Student: The target is the fructose-specific IIA component of the Sinobaca PTS system: MMQKEKLDLKELMNEHTINLHSRADSKMEVLKEMVSKLESIGSVSDASSFLKDVYAREKEGFTGIGSSIAIPHGKSESVIKNTIMIYRTNQPIEWETLDDLPVRVIILLAVKIEDQNNLHLKMLASIAGSLADEARCERITKVESKQKLIQILEQNEEGEDQ
The starting design is an 87-residue minibinder: MSLLQRFLERFADIAIVLFRFFRDFADRFGEDFSIDDFVDDFTNAFARSMDYDGDDDFDDDDYEDARRYLREQFEKAEKEIEEEKEQ

Modelled complex:
Amino acid sequence: MMQKEKLDLKELMNEHTINLHSRADSKMEVLKEMVSKLESIGSVSDASSFLKDVYAREKEGFTGIGSSIAIPHGKSESVIKNTIMIYRTNQPIEWETLDDLPVRVIILLAVKIEDQNNLHLKMLASIAGSLADEARCERITKVESKQKLIQILEQNEEGEDQ
Amino acid sequence: MSLLQRFLERFADIAIVLFRFFRDFADRFGEDFSIDDFVDDFTNAFARSMDYDGDDDFDDDDYEDARRYLREQFEKAEKEIEEEKEQ
């Protein structure tokens, strides 16, 4: 009956994990900013170690999904709390992407090793569902409210705001 | 070039990025990796996204077609990953 299962992202992201005005102008710079922030809020115990994990994953394949969005990710013992961090940069930055265009929105996934995969898999599948709509991706690059950004990703389309 | 097929293809591209992430982790620990779990969860998420549009045209045949397509994409990605390790 209820479609609004606990497919909410509030446990993984909030106003402290979102920055809509990053001045970073390169992949290296934005990832360092994001990982440093993860450490400062207690989600990651060792920023340097986690950043190396993220870099290693970037070498394995594209994390840019097109429409100006990249989803870099890391999984390591350094992750204390599962977190989705979202930075939007003021300027496009170079990234390996499916459409060979730069990105402006970086969605960094920090995943604990010990967690069961099924729970996180459902949440990540939901994010993929949200990002499949190019119009929604365009809204993400323009949105001015962190709360609206979360609503867009939750696929809650905020029935009042189309 | 249906709108449904276009959404499914983009959804699958994103899903493959996440699939490779989890597959790499499973390799590091030598654990079983369930393509069926990915297919189940991602097909259900895709169907839910189509339901959000209020599109009554998405039926059981569409669901099964999406499921088959996603399985094919995940299996292809896994094969590519294995080839990368052996090359």
How does it sit?

Tutor: Every structure and outcome here is a computed prediction, with nothing measured experimentally. Two binder helices meet the target. On the first, Ile14 nestles against target Ile65, Ala128 and Leu131, and Phe21 against target Arg57, His73, Gly74, Lys75 and Val111. The second lies along the target helix bearing Leu121 and Ala125.

Student: What does leucine in place of the binder's Asp37 do?

Tutor: It greatly impairs predicted binding. This second-helix aspartate only grazes target Asn118 and Leu121, yet with leucine the binder cannot be placed reliably. The position may need a polar side chain, though such light contacts don't explain the loss.

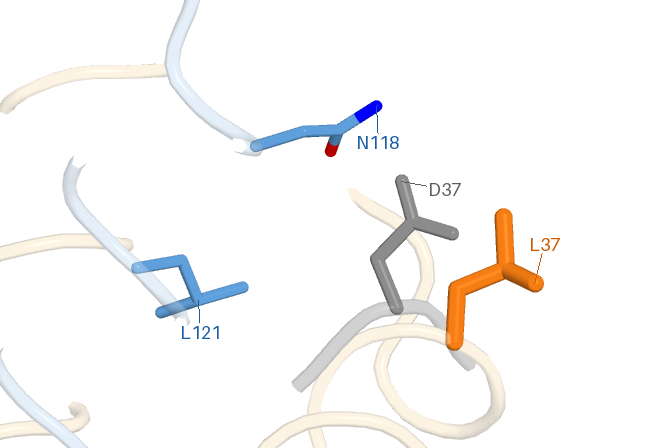
Leucine (orange) in place of Asp37 (gray), overlaid on the earlier pose, with target Asn118 and Leu121 (blue). Each close-up shows one of several predicted models, with close polar atoms joined by dashes; the text counts only contacts that most of the models share.

Student: Where does asparagine in place of binder Asp53 land relative to the start?

Tutor: Above it in predicted binding, so it is kept. The aspartate, on the second helix, has no consistent partner, whereas asparagine hydrogen-bonds to target Arg136. Removing a negative charge near target Asp133 may also help.

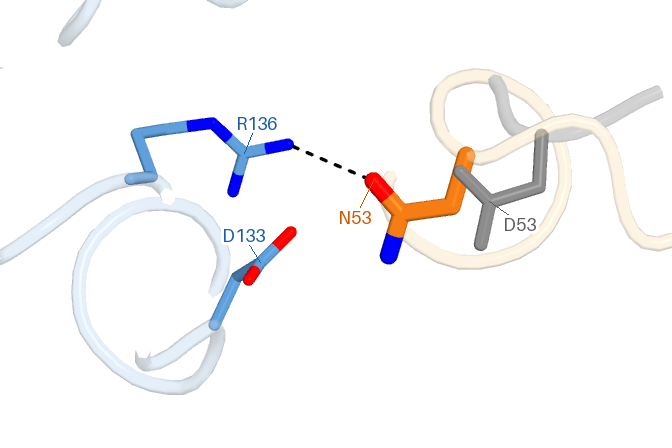
Asparagine in place of binder Asp53, with target Asp133 and Arg136.

Student: What's the likely effect of methionine in place of Phe7 with glutamate in place of Phe25?

Tutor: Likely a gain in binding, and both first-helix replacements carry forward. Methionine keeps phenylalanine's contact with target Asp133 but loses Ala132. Glutamate leaves target Ile113 and stays against Lys75, whose positive charge plausibly suits it. Neither replacement can be credited alone.

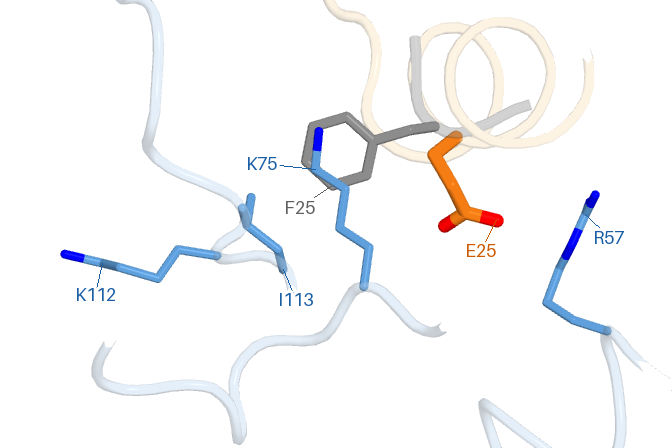
Glutamate in place of Phe25, with target Arg57, Lys75 and Ile113.

Student: True or false: tyrosine in place of Phe21 would improve on the best design so far.

Tutor: False; it is predicted to disfavor binding. The ring still meets target Arg57 and His73, but trades Gly74, Lys75 and Val111 for Thr63. The added hydroxyl may not fit where phenylalanine sits.

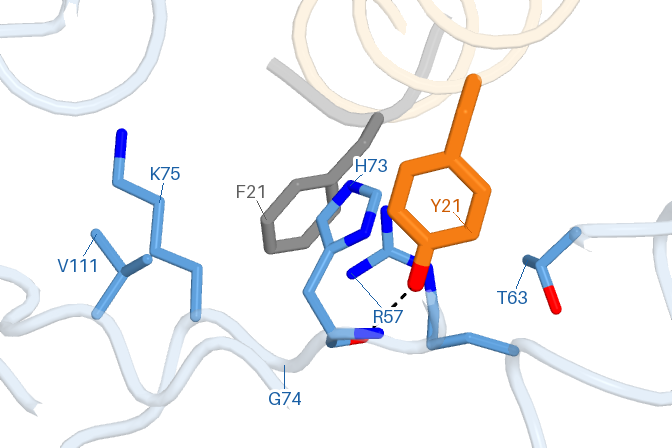
Tyrosine in place of Phe21, with target Arg57, Thr63, His73 and Val111.

Student: Explain what asparagine in place of Asp13 does.

Tutor: It leaves predicted binding about the same, so aspartate stays. Both rest on target Leu98 from the first helix, suggesting that this contact doesn't depend on charge.

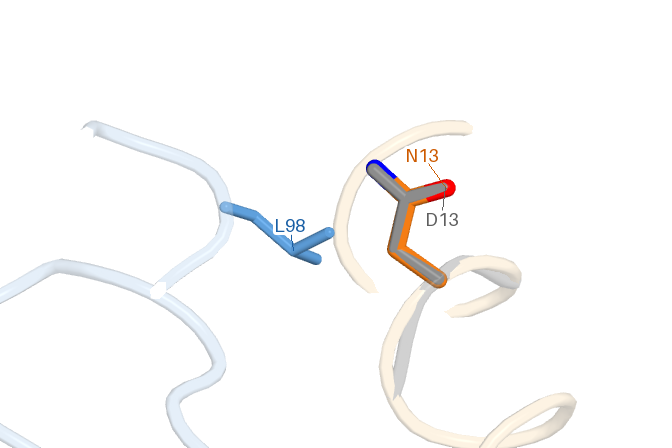
Asparagine in place of Asp13, with target Leu98.

Student: Where does tyrosine in place of Arg48 land?

Tutor: On par with the best design so far, as modelled, and it isn't adopted. This second-helix arginine hydrogen-bonds to the backbone of target Glu154. Tyrosine bonds to the backbone of target Gln155 and leans on that residue, apparently an even trade.

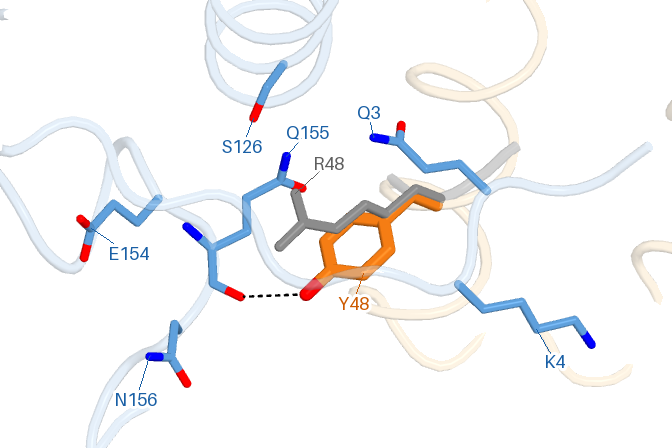
Tyrosine in place of Arg48, with target Glu154 and Gln155.

Student: What should I expect from lysine in place of Ile14?

Tutor: A large predicted loss in binding. Isoleucine covers the nonpolar patch of target Ile65, Ala128 and Leu131. With lysine the binder sits differently, and the new side chain hydrogen-bonds to target Ser67 and touches Ala132. Burying a charge is costly, which probably disfavors the original pose.

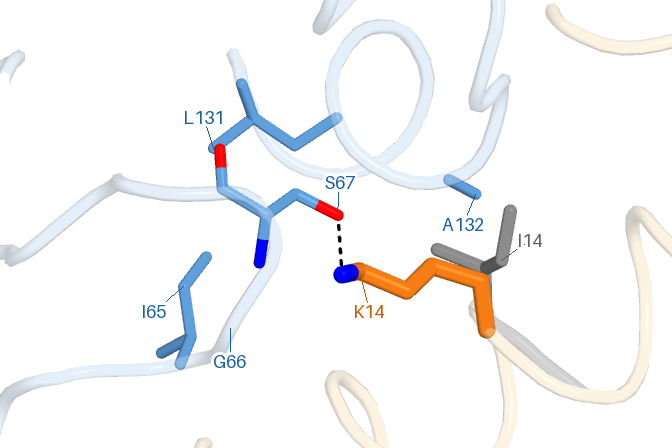
Lysine in place of Ile14, the old binder overlaid on the new pose, with target Ile65, Ser67, Leu131 and Ala132.

Student: True or false: glutamine in place of Phe21, with aspartate in place of Arg48, would favor binding.

Tutor: False; computed binding is far worse. Of the ring's target partners, glutamine keeps only Arg57. Aspartate loses the bond to target Glu154 and merely brushes Lys4, and the binder shifts. Losing the ring is a plausible cause, but this design doesn't separate the replacements.

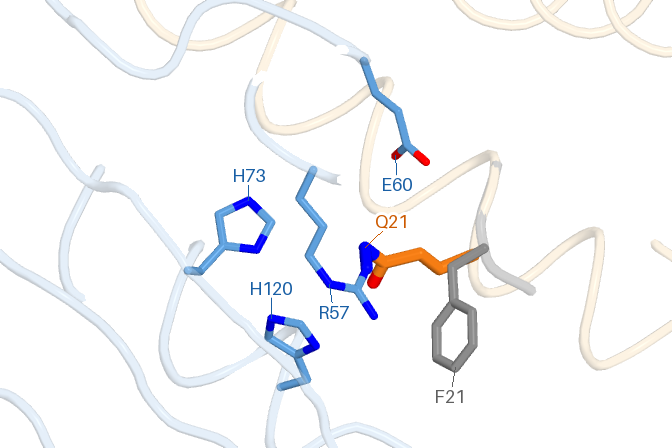
Glutamine in place of Phe21, the old binder overlaid on the new pose, with target Arg57 and His73.

Student: What does glutamine in place of Asp37 do?

Tutor: Predicted binding is essentially unchanged, so aspartate remains. It skims target Leu121, and glutamine skims both Leu121 and Lys122. Set beside leucine's result, this suggests that polarity matters here more than charge.

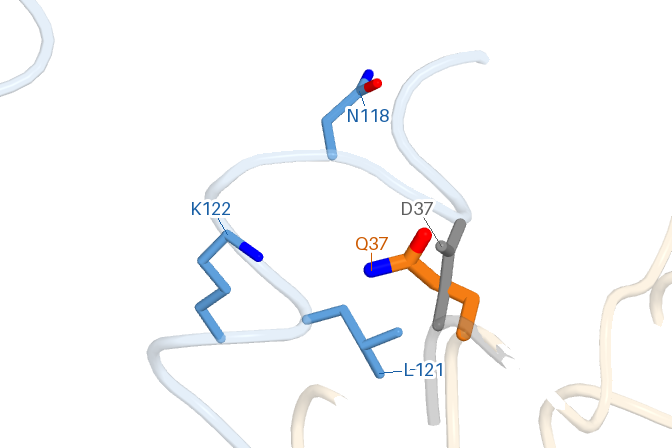
Glutamine in place of Asp37, with target Asn118, Leu121 and Lys122.

Student: How does leucine in place of Val17 compare with the best design so far?

Tutor: They are level in the predictions, and valine stays. From the first helix, valine hardly reaches target Phe62, Ile65 and His73, while the longer leucine settles against Thr63 and His73. Closer contact brings no evident benefit.

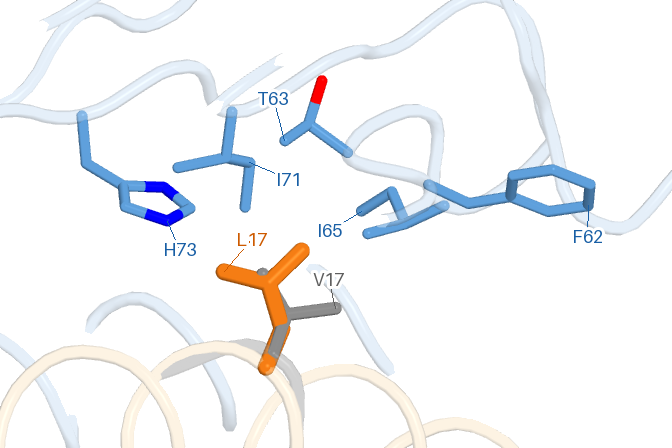
Leucine in place of Val17, with target Phe62, Thr63, Ile65 and His73.

Student: What's the likely effect of glutamate in place of Asp13 with threonine in place of Asp41?

Tutor: Likely no real change, and neither is kept. Glutamate preserves the contact with target Leu98. On the second helix, threonine still lies against target Leu121 and Lys122 but forfeits the salt bridge to that lysine, which seems dispensable in this pairing.

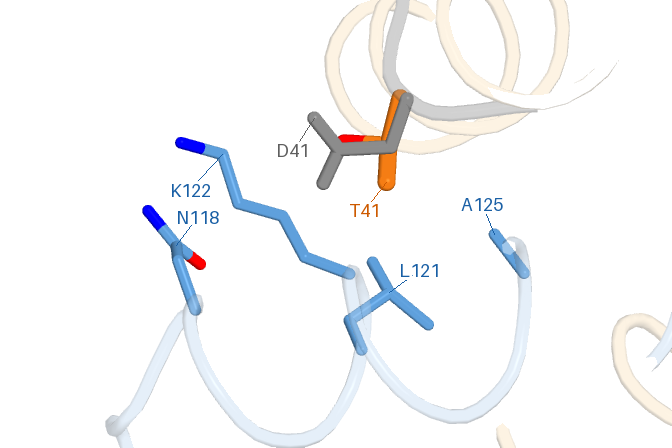
Threonine in place of Asp41, with target Leu121 and Lys122.

Student: True or false: leucine in place of Phe29, with isoleucine in place of Ala45, would favor binding.

Tutor: False; predicted binding drops sharply. Leucine, on the first helix, retains target Ile113 but loses Lys75. Isoleucine meets target Ala125 from the second helix, as alanine does. Binder Arg28 also loses its salt bridge to target Asp53. The missing ring, crowding by the branched isoleucine, or both could be responsible.

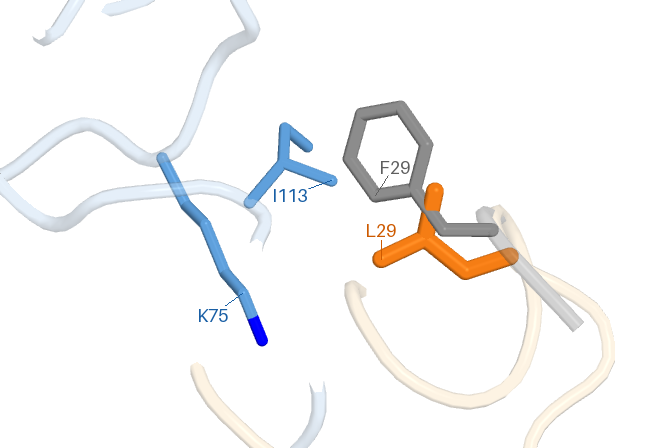
Leucine in place of Phe29, with target Lys75 and Ile113.

Student: Explain what methionine in place of Phe42 does.

Tutor: It impairs modelled binding. This second-helix ring spans target Leu121, Ala125 and Ala128, while methionine holds only Ala125. A slim, flexible chain probably covers that nonpolar surface less well.

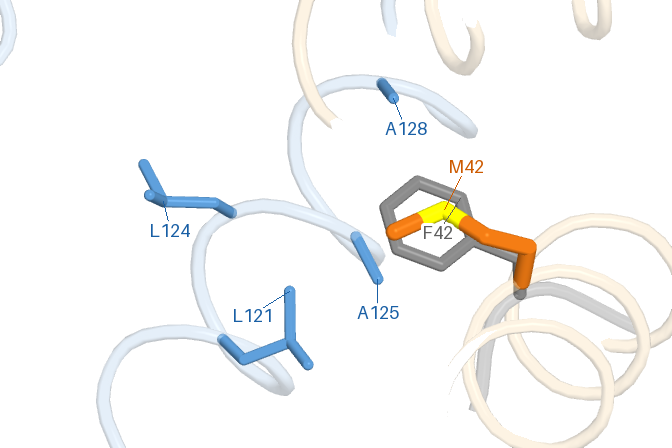
Methionine in place of Phe42, with target Leu121, Ala125 and Ala128.

Student: Where does leucine in place of Phe11 land?

Tutor: Above the best design so far in predicted binding, so it carries forward. The first-helix ring touches target Ala128, Gly129 and Ala132, and leucine only Ala128. Elsewhere, binder Arg6 gains a salt bridge to target Glu134, and binder Met7 and Val17 reach target Ala132 and Ile71, respectively. Other contacts lapse, including binder Phe42's with target Leu121. Perhaps the smaller side chain lets the helix settle better.

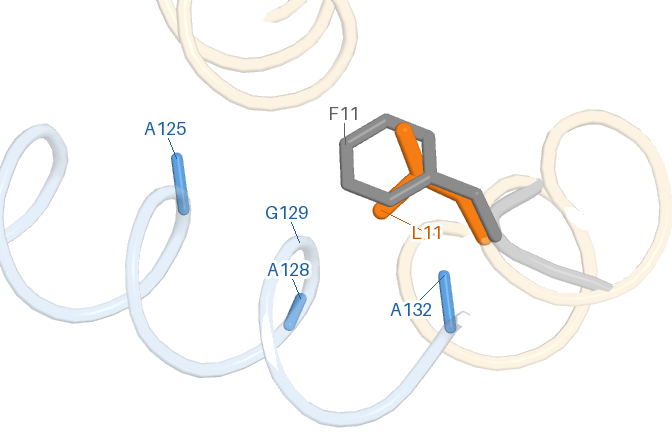
Leucine in place of Phe11, with target Ala128, Gly129 and Ala132.

Student: What's the likely effect of glutamate in place of Tyr52?

Tutor: No real change is expected, so tyrosine stays. From the second helix it touches target Arg136 and Gln155 and hydrogen-bonds to Glu157. Glutamate retains only target Gln155, and the contacts don't explain why that costs so little.

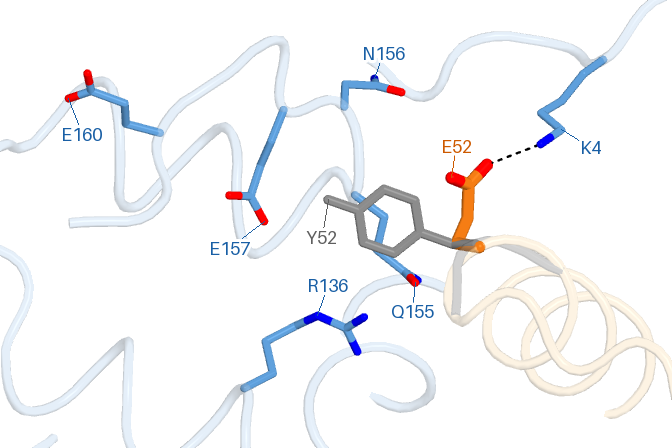
Glutamate in place of Tyr52, with target Arg136, Gln155 and Glu157.

Student: True or false: glycine in place of Ala45 would favor binding.

Tutor: False; predicted binding is about the same, and alanine remains. Its methyl group rests on target Ala125, while glycine scarcely reaches Ala125, Ser126 and Gly129. That small contact seems to contribute little.

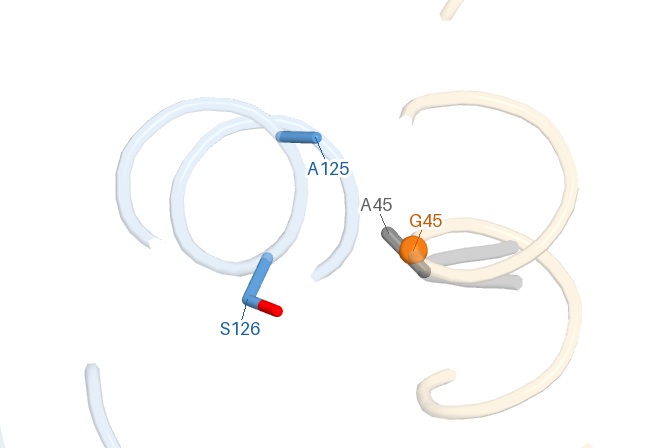
Glycine in place of Ala45, with target Ala125 and Ser126.

Student: Which design is best overall?

Tutor: The one carrying Met7, Leu11, Glu25 and Asn53: MSLLQRMLERLADIAIVLFRFFRDEADRFGEDFSIDDFVDDFTNAFARSMDYNGDDDFDDDDYEDARRYLREQFEKAEKEIEEEKEQ
It is predicted to bind far better than the start, with a confidently modelled interface.

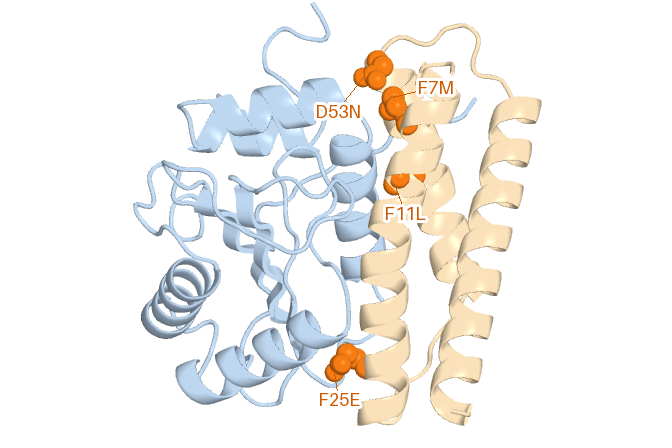
The final complex, with the target pale blue, the binder pale orange and the side chains that differ from the start as orange spheres.

Student: So what does this target want from a binder?

Tutor: The predictions favor a nonpolar core: binder Ile14 on the patch around target Ile65, binder Phe21 against the target strand from His73 to Lys75, and binder Phe42 over target Ala125 and Ala128. At binder position 11, they prefer leucine to phenylalanine.

Around that core, they favor binder Asn53 hydrogen-bonding to target Asp133 and Arg136, and binder Met7 together with Glu25, which ends up in a salt bridge with target Arg57. Binder positions 13, 17, 41, 48 and 52 tolerate some change without gain.

They argue against a charge at binder position 14, a hydroxyl on the ring at 21, methionine at 42, and leucine in the apparently polar spot at 37. Two pairings also fare badly: glutamine at 21 with aspartate at 48, and leucine at 29 with isoleucine at 45.